# Fitting a nanobody to the helices of FliS

How does a binder grip a surface where oily side chains lie among charged ones? Burying hydrophobic groups pays, but stripping water from a charge is costly unless a polar partner replaces it. That is the problem posed by this site on FliS, a bacterial flagellar export chaperone.

Target sequence: MVPNQARDIYGHLESQTKIHPVKLIHMLFERVLIHLDHAEEGIRENSPRKRGENLGKAVAIISELNGSVSRDDKSEAALFLRGLYEAILVELPKVSVNNDTRILQRSREYIEKLKEVWEQTAMVENGLECRSKNKGENLRSIPGKEKGFAPESSSRKLSFSI

Starting nanobody: QVQLVESGGGLVQAGDSLRLSCAASGLTDNTLYLGWFRQAPGREREFVASIFWPDFPNYGTDSVKGRFAISRDNAKNTMYLQMNSLKPEDTAVYYCAARGLDPRNGLLSYWGQGTQVTVSS

The predicted pose of the binder on its target:
Amino acid sequence: MVPNQARDIYGHLESQTKIHPVKLIHMLFERVLIHLDHAEEGIRENSPRKRGENLGKAVAIISELNGSVSRDDKSEAALFLRGLYEAILVELPKVSVNNDTRILQRSREYIEKLKEVWEQTAMVENGLECRSKNKGENLRSIPGKEKGFAPESSSRKLSFSI
Amino acid sequence: QVQLVESGGGLVQAGDSLRLSCAASGLTDNTLYLGWFRQAPGREREFVASIFWPDFPNYGTDSVKGRFAISRDNAKNTMYLQMNSLKPEDTAVYYCAARGLDPRNGLLSYWGQGTQVTVSS
Repeated sequence: MVPNQARDIYGHLESQTKIHPVKLIHMLFERVLIHLDHAEEGIRENSPRKRGENLGKAVAIISELNGSVSRDDKSEAALFLRGLYEAILVELPKVSVNNDTRILQRSREYIEKLKEVWEQTAMVENGLECRSKNKGENLRSIPGKEKGFAPESSSRKLSFSI
Repeated sequence: QVQLVESGGGLVQAGDSLRLSCAASGLTDNTLYLGWFRQAPGREREFVASIFWPDFPNYGTDSVKGRFAISRDNAKNTMYLQMNSLKPEDTAVYYCAARGLDPRNGLLSYWGQGTQVTVSS
């Protein structure tokens, strides 16, 4: 039995829905990216309301992701994720004061890289396929399977080899 | 290829300060993080402090909070760990680590060879 280690690293994510936990994490990544994009659009359009609403939603989702990583999990992957989310949570609110789109762009890069890893590992391992196959039906209803970011065997092996 | 070289370790007295350096080379666009870990004899390696490259600070465990400060010099690709109010419990081999995300391979970790810090009573 290959453990569903992605679920383990977000072990405090209490699902009140029928959605597979690995798919739920992927949806949160997608939503954060949308809100970061819309916040940047708000800055370009000189719309503080659009910026603020989307920035607040992005912060809320990242806070949920951060809170879902168990503090008792001492794995290198869990420490990395908590550190990354905490760093983003320190930086994103500054955009409300300084309109620094570089903070948005860097945060977007971090979340995009996490999403890509999630797609290639956790979602494939759990049979939650991405939208590239049967665009009309499968992509919207039944994503593929995948194994998660956390304790990616190669990552833990690399860490322990020192 | 990523290479990390630690320096600045040594023998000091309790209460002293010490500054470790980690010179990094070969970092790629996939590298997001530099950090310090330590391992005392007979114990598991533990996280000390990290910084997400280049601009986002992060700090280590509660046991070192307020005593250790991490910083960076981006022009030299060098990270520093300022260790103040050292205690015998801080005695360990200190390792620099770099971490990144690669879509095909997940979390990538690179490690230096370590530098010994010894704090005597």

All structures and binding effects here are model predictions, not experimental findings. Numbering runs sequentially along each chain rather than by an antibody scheme. Each design is made from, and compared with, the running best, initially the starting nanobody.

## 1. D29->Q/G106->V

Q: The starting nanobody has no reliable placement, so its D29 in CDR1 and G106 in CDR3 have no assignable partners. In the model, does D29->Q/G106->V tighten or loosen the complex?

A: It loosens the modelled complex. The placement remains uncertain, so contacts cannot explain the loss, and neither mutation can be singled out.

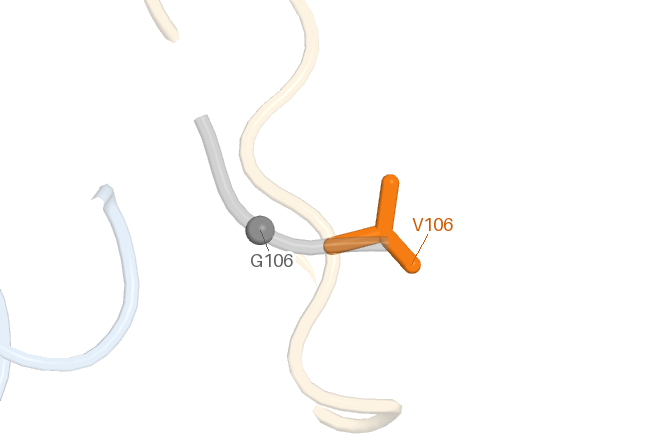
G106->V, with the old binder overlaid on the new pose, the old side chain gray and the new orange; target residues, blue elsewhere, are too distant to draw. Throughout, dashed lines are the polar contacts of just the one model drawn; the description keeps to bonds found in a majority of the models.

## 2. L32->P

Q: The binder's L32, in CDR1, likewise has no defined partners. What verdict would you give L32->P?

A: Favourable; predicted binding goes up, and this becomes the running best. The nanobody now takes a definite position, with P32 against target F80 and Y110. Proline probably stiffens the loop while offering those aromatic rings a compact nonpolar surface.

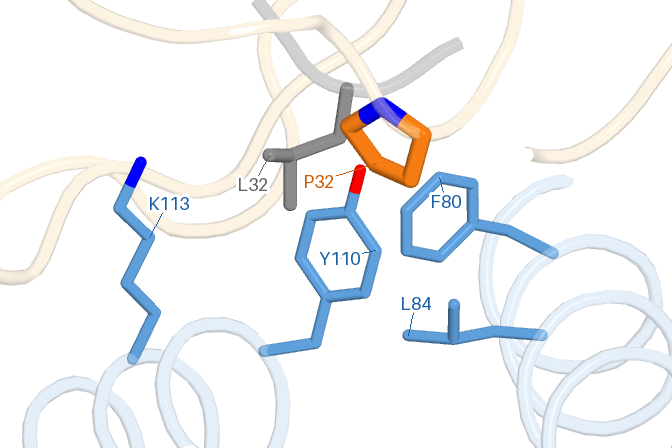
L32->P with target F80, L84, Y110 and K113.

## 3. W53->S/F56->G

Q: In CDR2, W53 lies against target E91, I103, R106 and Y110, while F56 covers target E86, A87 and V90. In which direction does W53->S/F56->G push binding?

A: Sharply downward, the model predicts, and no dependable pose survives. Removing both rings probably sacrifices much buried surface, though we cannot divide the loss between them.

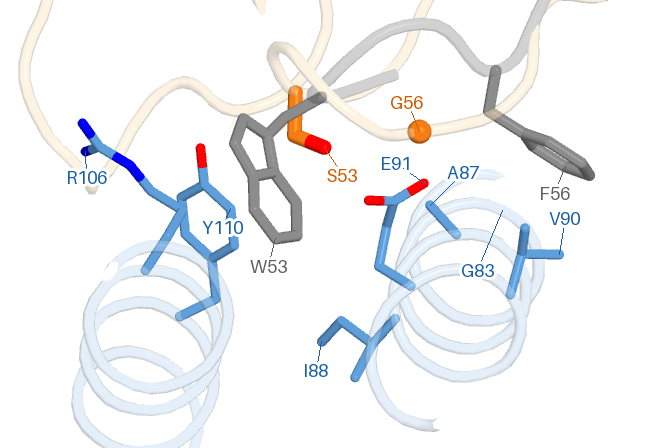
W53->S/F56->G overlaid on the earlier pose, with target residues including A87, V90, E91 and Y110.

## 4. S109->F

Q: The binder's S109, in CDR3, has no lasting contact with FliS. Can you work out how S109->F affects recognition?

A: Predicted recognition suffers. The ring finds no steady partner and the binder moves: its L101 trades target V117 for Y110, and its F56 leaves target E86. The added bulk may act indirectly, by reshaping CDR3.

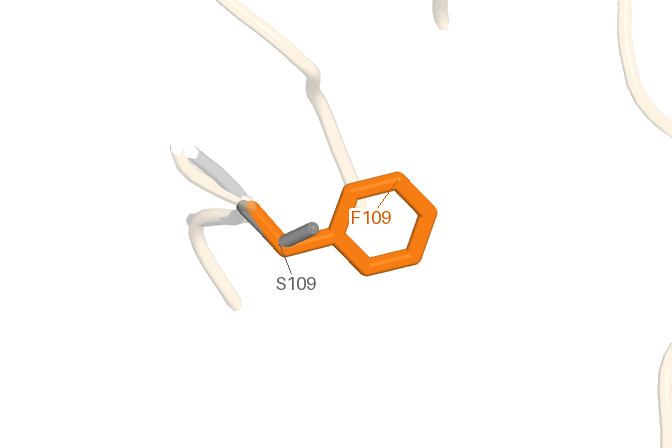
S109->F, with the old binder overlaid on the new pose and no target residue near enough to draw.

## 5. G106->A

Q: The binder's G106 only grazes target V117 and F160. Should we worry that G106->A might wreck binding?

A: No, it seems to leave predicted binding alone, and the running best keeps glycine. The pose adjusts and alanine meets target F149, so a methyl group apparently fits without adding much.

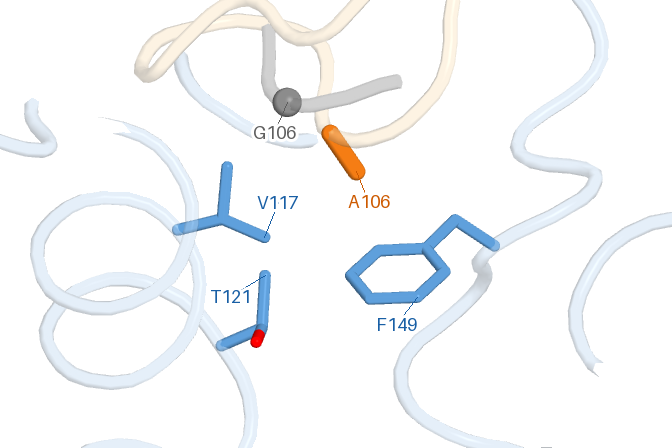
G106->A with target V117, T121 and F149, the old binder overlaid on the new pose.

## 6. Y33->F/N105->W

Q: Y33 in CDR1 rests on target F80, and N105 in CDR3 brushes target F160. Does Y33->F/N105->W tighten or loosen the complex?

A: Neither; modelled binding is about the same, and the pair is not kept. In a shifted pose, F33 still meets target F80, W105 reaches target P143, and binder D29 gains a salt bridge to target R106 and a backbone hydrogen bond to target Y110. New contacts need not bring a net gain.

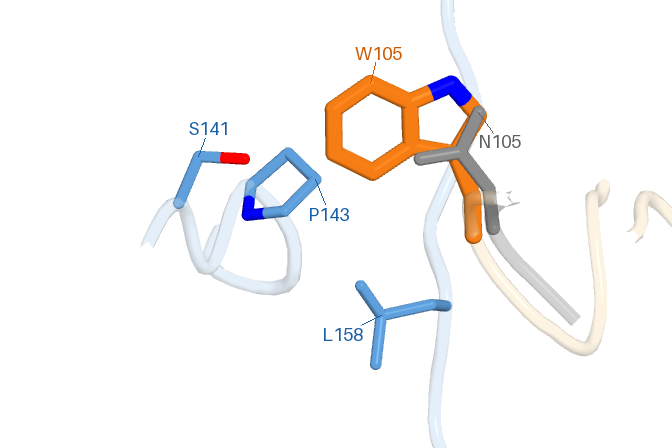
N105->W with target S141, P143 and L158, the old binder overlaid on the new pose.

## 7. G106->T

Q: Return to binder G106, lightly touching target V117 and F160. What is your verdict on G106->T?

A: Unfavourable; computed binding goes down. Threonine has no stable partner and the binder repositions. Its D29 pairs with target R106, but its L101 and P103 lose target V117 and E116, respectively. Since alanine is tolerated, branching near the backbone may be the trouble, which would also fit the valine in design 1.

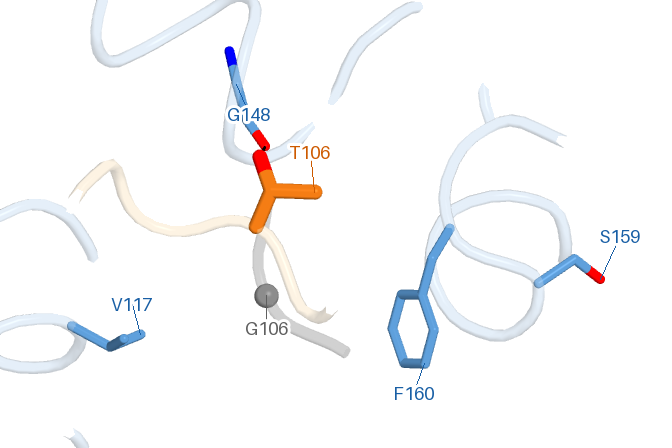
G106->T with target V117, G148, S159 and F160.

## 8. N30->I/P32->W

Q: In CDR1, N30 touches target R106 and makes a backbone hydrogen bond to target Y110, while P32 sits against target F80 and Y110. Which way does N30->I/P32->W push binding?

A: Downward, in the prediction, and the binder can no longer be placed reliably. Tryptophan may be too large for proline's niche, although this pair does not isolate its effect.

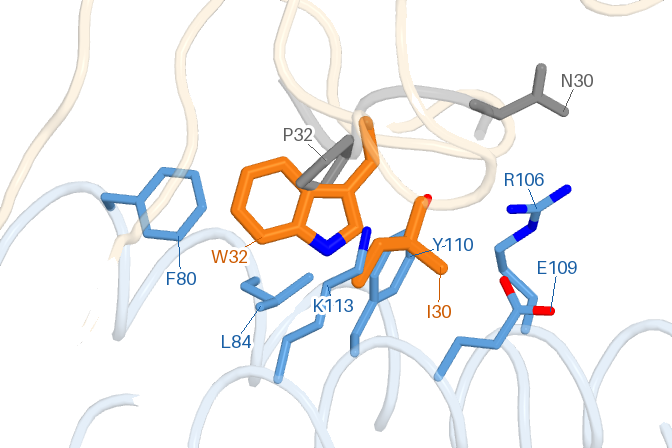
N30->I/P32->W overlaid on the earlier pose, with target residues including F80, R106 and Y110.

## 9. P54->T

Q: P54 in CDR2 leans on target E91. What might P54->T do to recognition?

A: Predicted recognition looks essentially the same, so proline stays. Threonine touches target A87 and E91, and CDR1 gains polar links to target R106, Y110 and K113. However, binder W53 loses target E91 and I103, and binder F56 loses target A87. The gains and losses plausibly cancel.

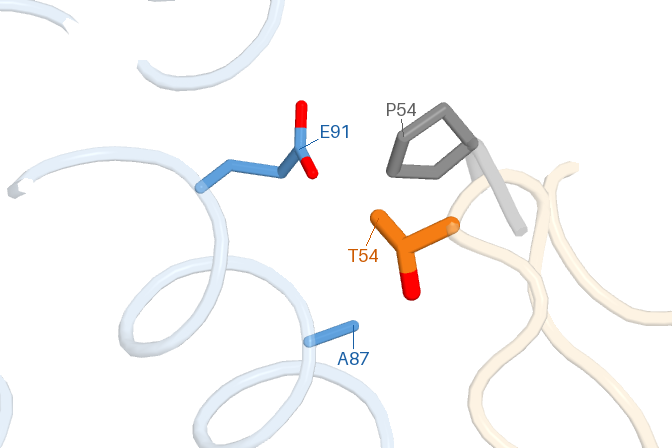
P54->T with target A87 and E91.

## 10. N30->I/F56->D

Q: Binder N30 contacts target R106 and Y110, and binder F56 covers target E86, A87 and V90. Is there reason to fear N30->I/F56->D?

A: Yes, binding is predicted to worsen. The pose moves, with I30 preserving asparagine's contacts and D56 holding none steadily. Suspicion therefore falls on the aspartate, which replaces a ring with a negative charge near target E86 and E91, but that is an inference.

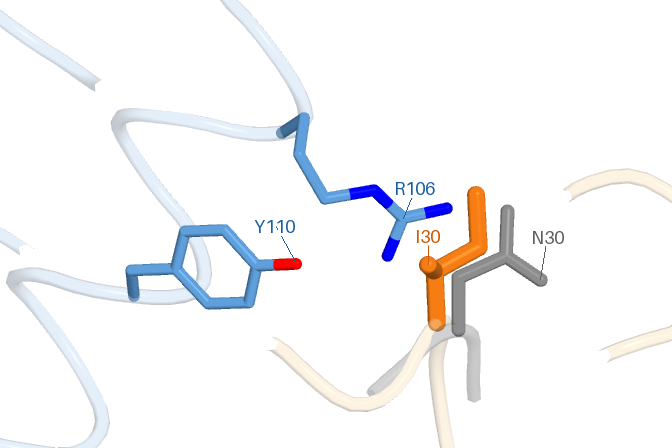
N30->I with target R106 and Y110.

## 11. P32->I

Q: Binder P32 nestles against target F80 and Y110. In the model, does P32->I tighten or loosen the complex?

A: It loosens the modelled complex. Isoleucine keeps both partners, but the binder shifts: its W53 loses target E91, while its D29 gains a backbone hydrogen bond to target K113. With leucine also inferior, proline's shape or rigidity seems to matter beyond simple hydrophobicity.

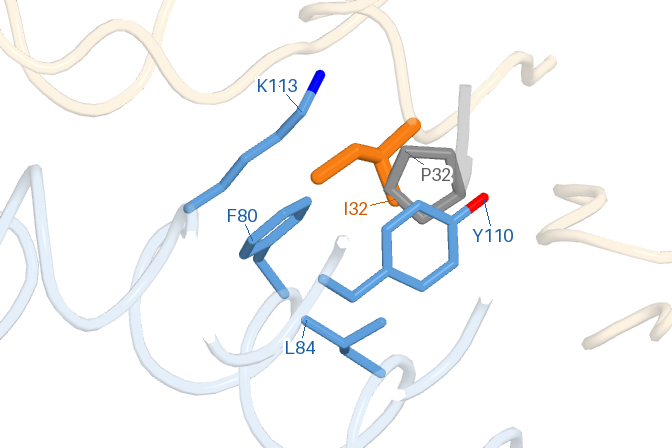
P32->I with target F80, L84, Y110 and K113.

## 12. Y33->F/R104->Y

Q: Binder Y33 touches target F80, while R104 in CDR3 has no consistent partner. How would you judge Y33->F/R104->Y?

A: Neutral; predicted binding is about flat, and neither mutation is kept. F33 retains target F80, Y104 meets target Q120, and binder D29 again engages target R106 and Y110. Together with design 6, this suggests that the hydroxyl of binder Y33 is dispensable.

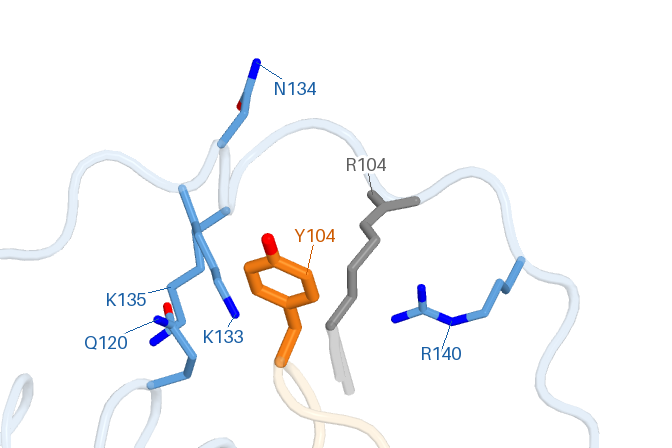
R104->Y with target Q120, K133, N134, K135 and R140, the old binder overlaid on the new pose.

## 13. N58->Y/N105->Q

Q: N58 in CDR2 makes no persistent contact, and binder N105 just skims target F160. In which direction does N58->Y/N105->Q push binding?

A: Strongly upward, the model predicts, and both mutations join the running best. Y58 lies over target G83 and hydrogen-bonds to target E86, while Q105 has no steady partner here. Glycine leaves room on a helix for a ring, so tyrosine looks the likelier contributor, though neither mutation is tested alone.

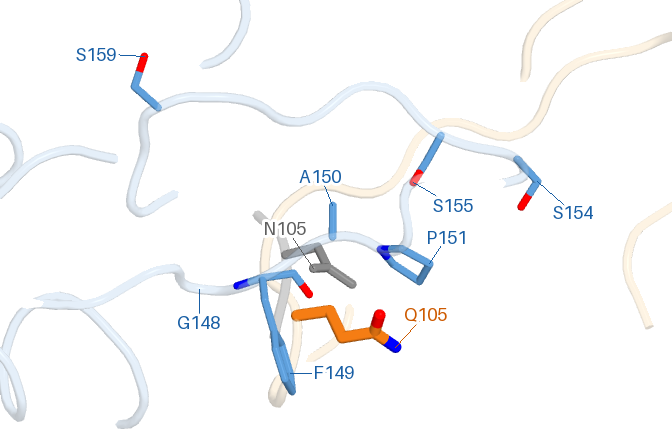
N105->Q with target residues including G148, F149, P151 and S159.

## 14. F56->H

Q: Binder F56 now rests on target A87, V90 and E91. How do you expect F56->H to affect recognition?

A: Predicted recognition improves, making this the running best. Histidine keeps those contacts and adds a hydrogen bond to target E91. A flat ring with a hydrogen-bond donor seems well suited to this partly oily, partly acidic patch.

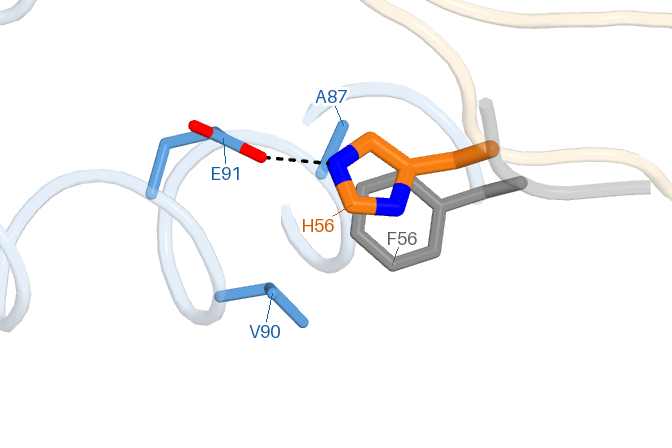
F56->H with target A87, V90 and E91.

## 15. F52->Y

Q: F52 in CDR2 presses against target F80, G83 and L84. Should F52->Y worry us?

A: No, computed binding hardly changes, and the running best keeps phenylalanine. Tyrosine holds the same partners and hydrogen-bonds to the backbone of target L79. As the pose shifts, binder N30 regains target R106 and Y110, but binder D29 loses its salt bridge to target R106. The new bond may merely repay the cost of dehydrating the hydroxyl.

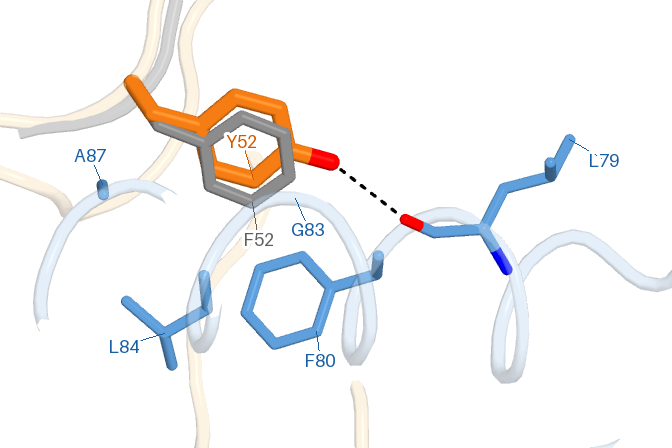
F52->Y with target L79, F80, G83, L84 and A87.

## What does FliS want from a binder?

The overall best is design 14, carrying L32->P/F56->H/N58->Y/N105->Q. It is predicted to bind far better than the start, with a confidently modelled interface.

Final sequence: QVQLVESGGGLVQAGDSLRLSCAASGLTDNTPYLGWFRQAPGREREFVASIFWPDHPYYGTDSVKGRFAISRDNAKNTMYLQMNSLKPEDTAVYYCAARGLDPRQGLLSYWGQGTQVTVSS

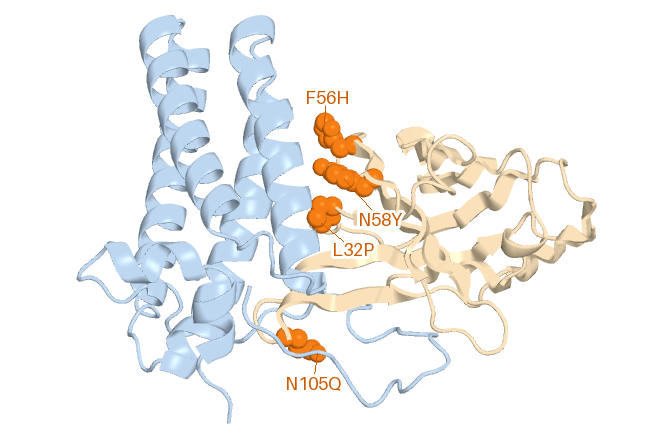
The final complex, with the target pale blue, the binder pale orange and side chains that differ from the start as orange spheres.

The predictions favour a nonpolar centre, with binder P32, Y33, F52, L101 and L107 gathered around target F80, and binder W53 spanning target I88, I103 and Y110. Position 32 does best with proline, while positions 33 and 52 appear to accept either phenylalanine or tyrosine.

Around that centre, they favour polar partners for the target's charges. Binder H56 and Y58 offer rings that hydrogen-bond to target E91 and E86. In the final model, binder D29 and R99 also form salt bridges with target R106 and E76, and binder Q105 hydrogen-bonds to target E146, though their separate contributions are untested.

The predictions disfavour stripping the rings from binder positions 53 and 56 together, replacing P32 with a larger residue, and putting phenylalanine at 109. They probably also disfavour an acid at 56 and branching near the backbone at 106, where glycine or alanine fits.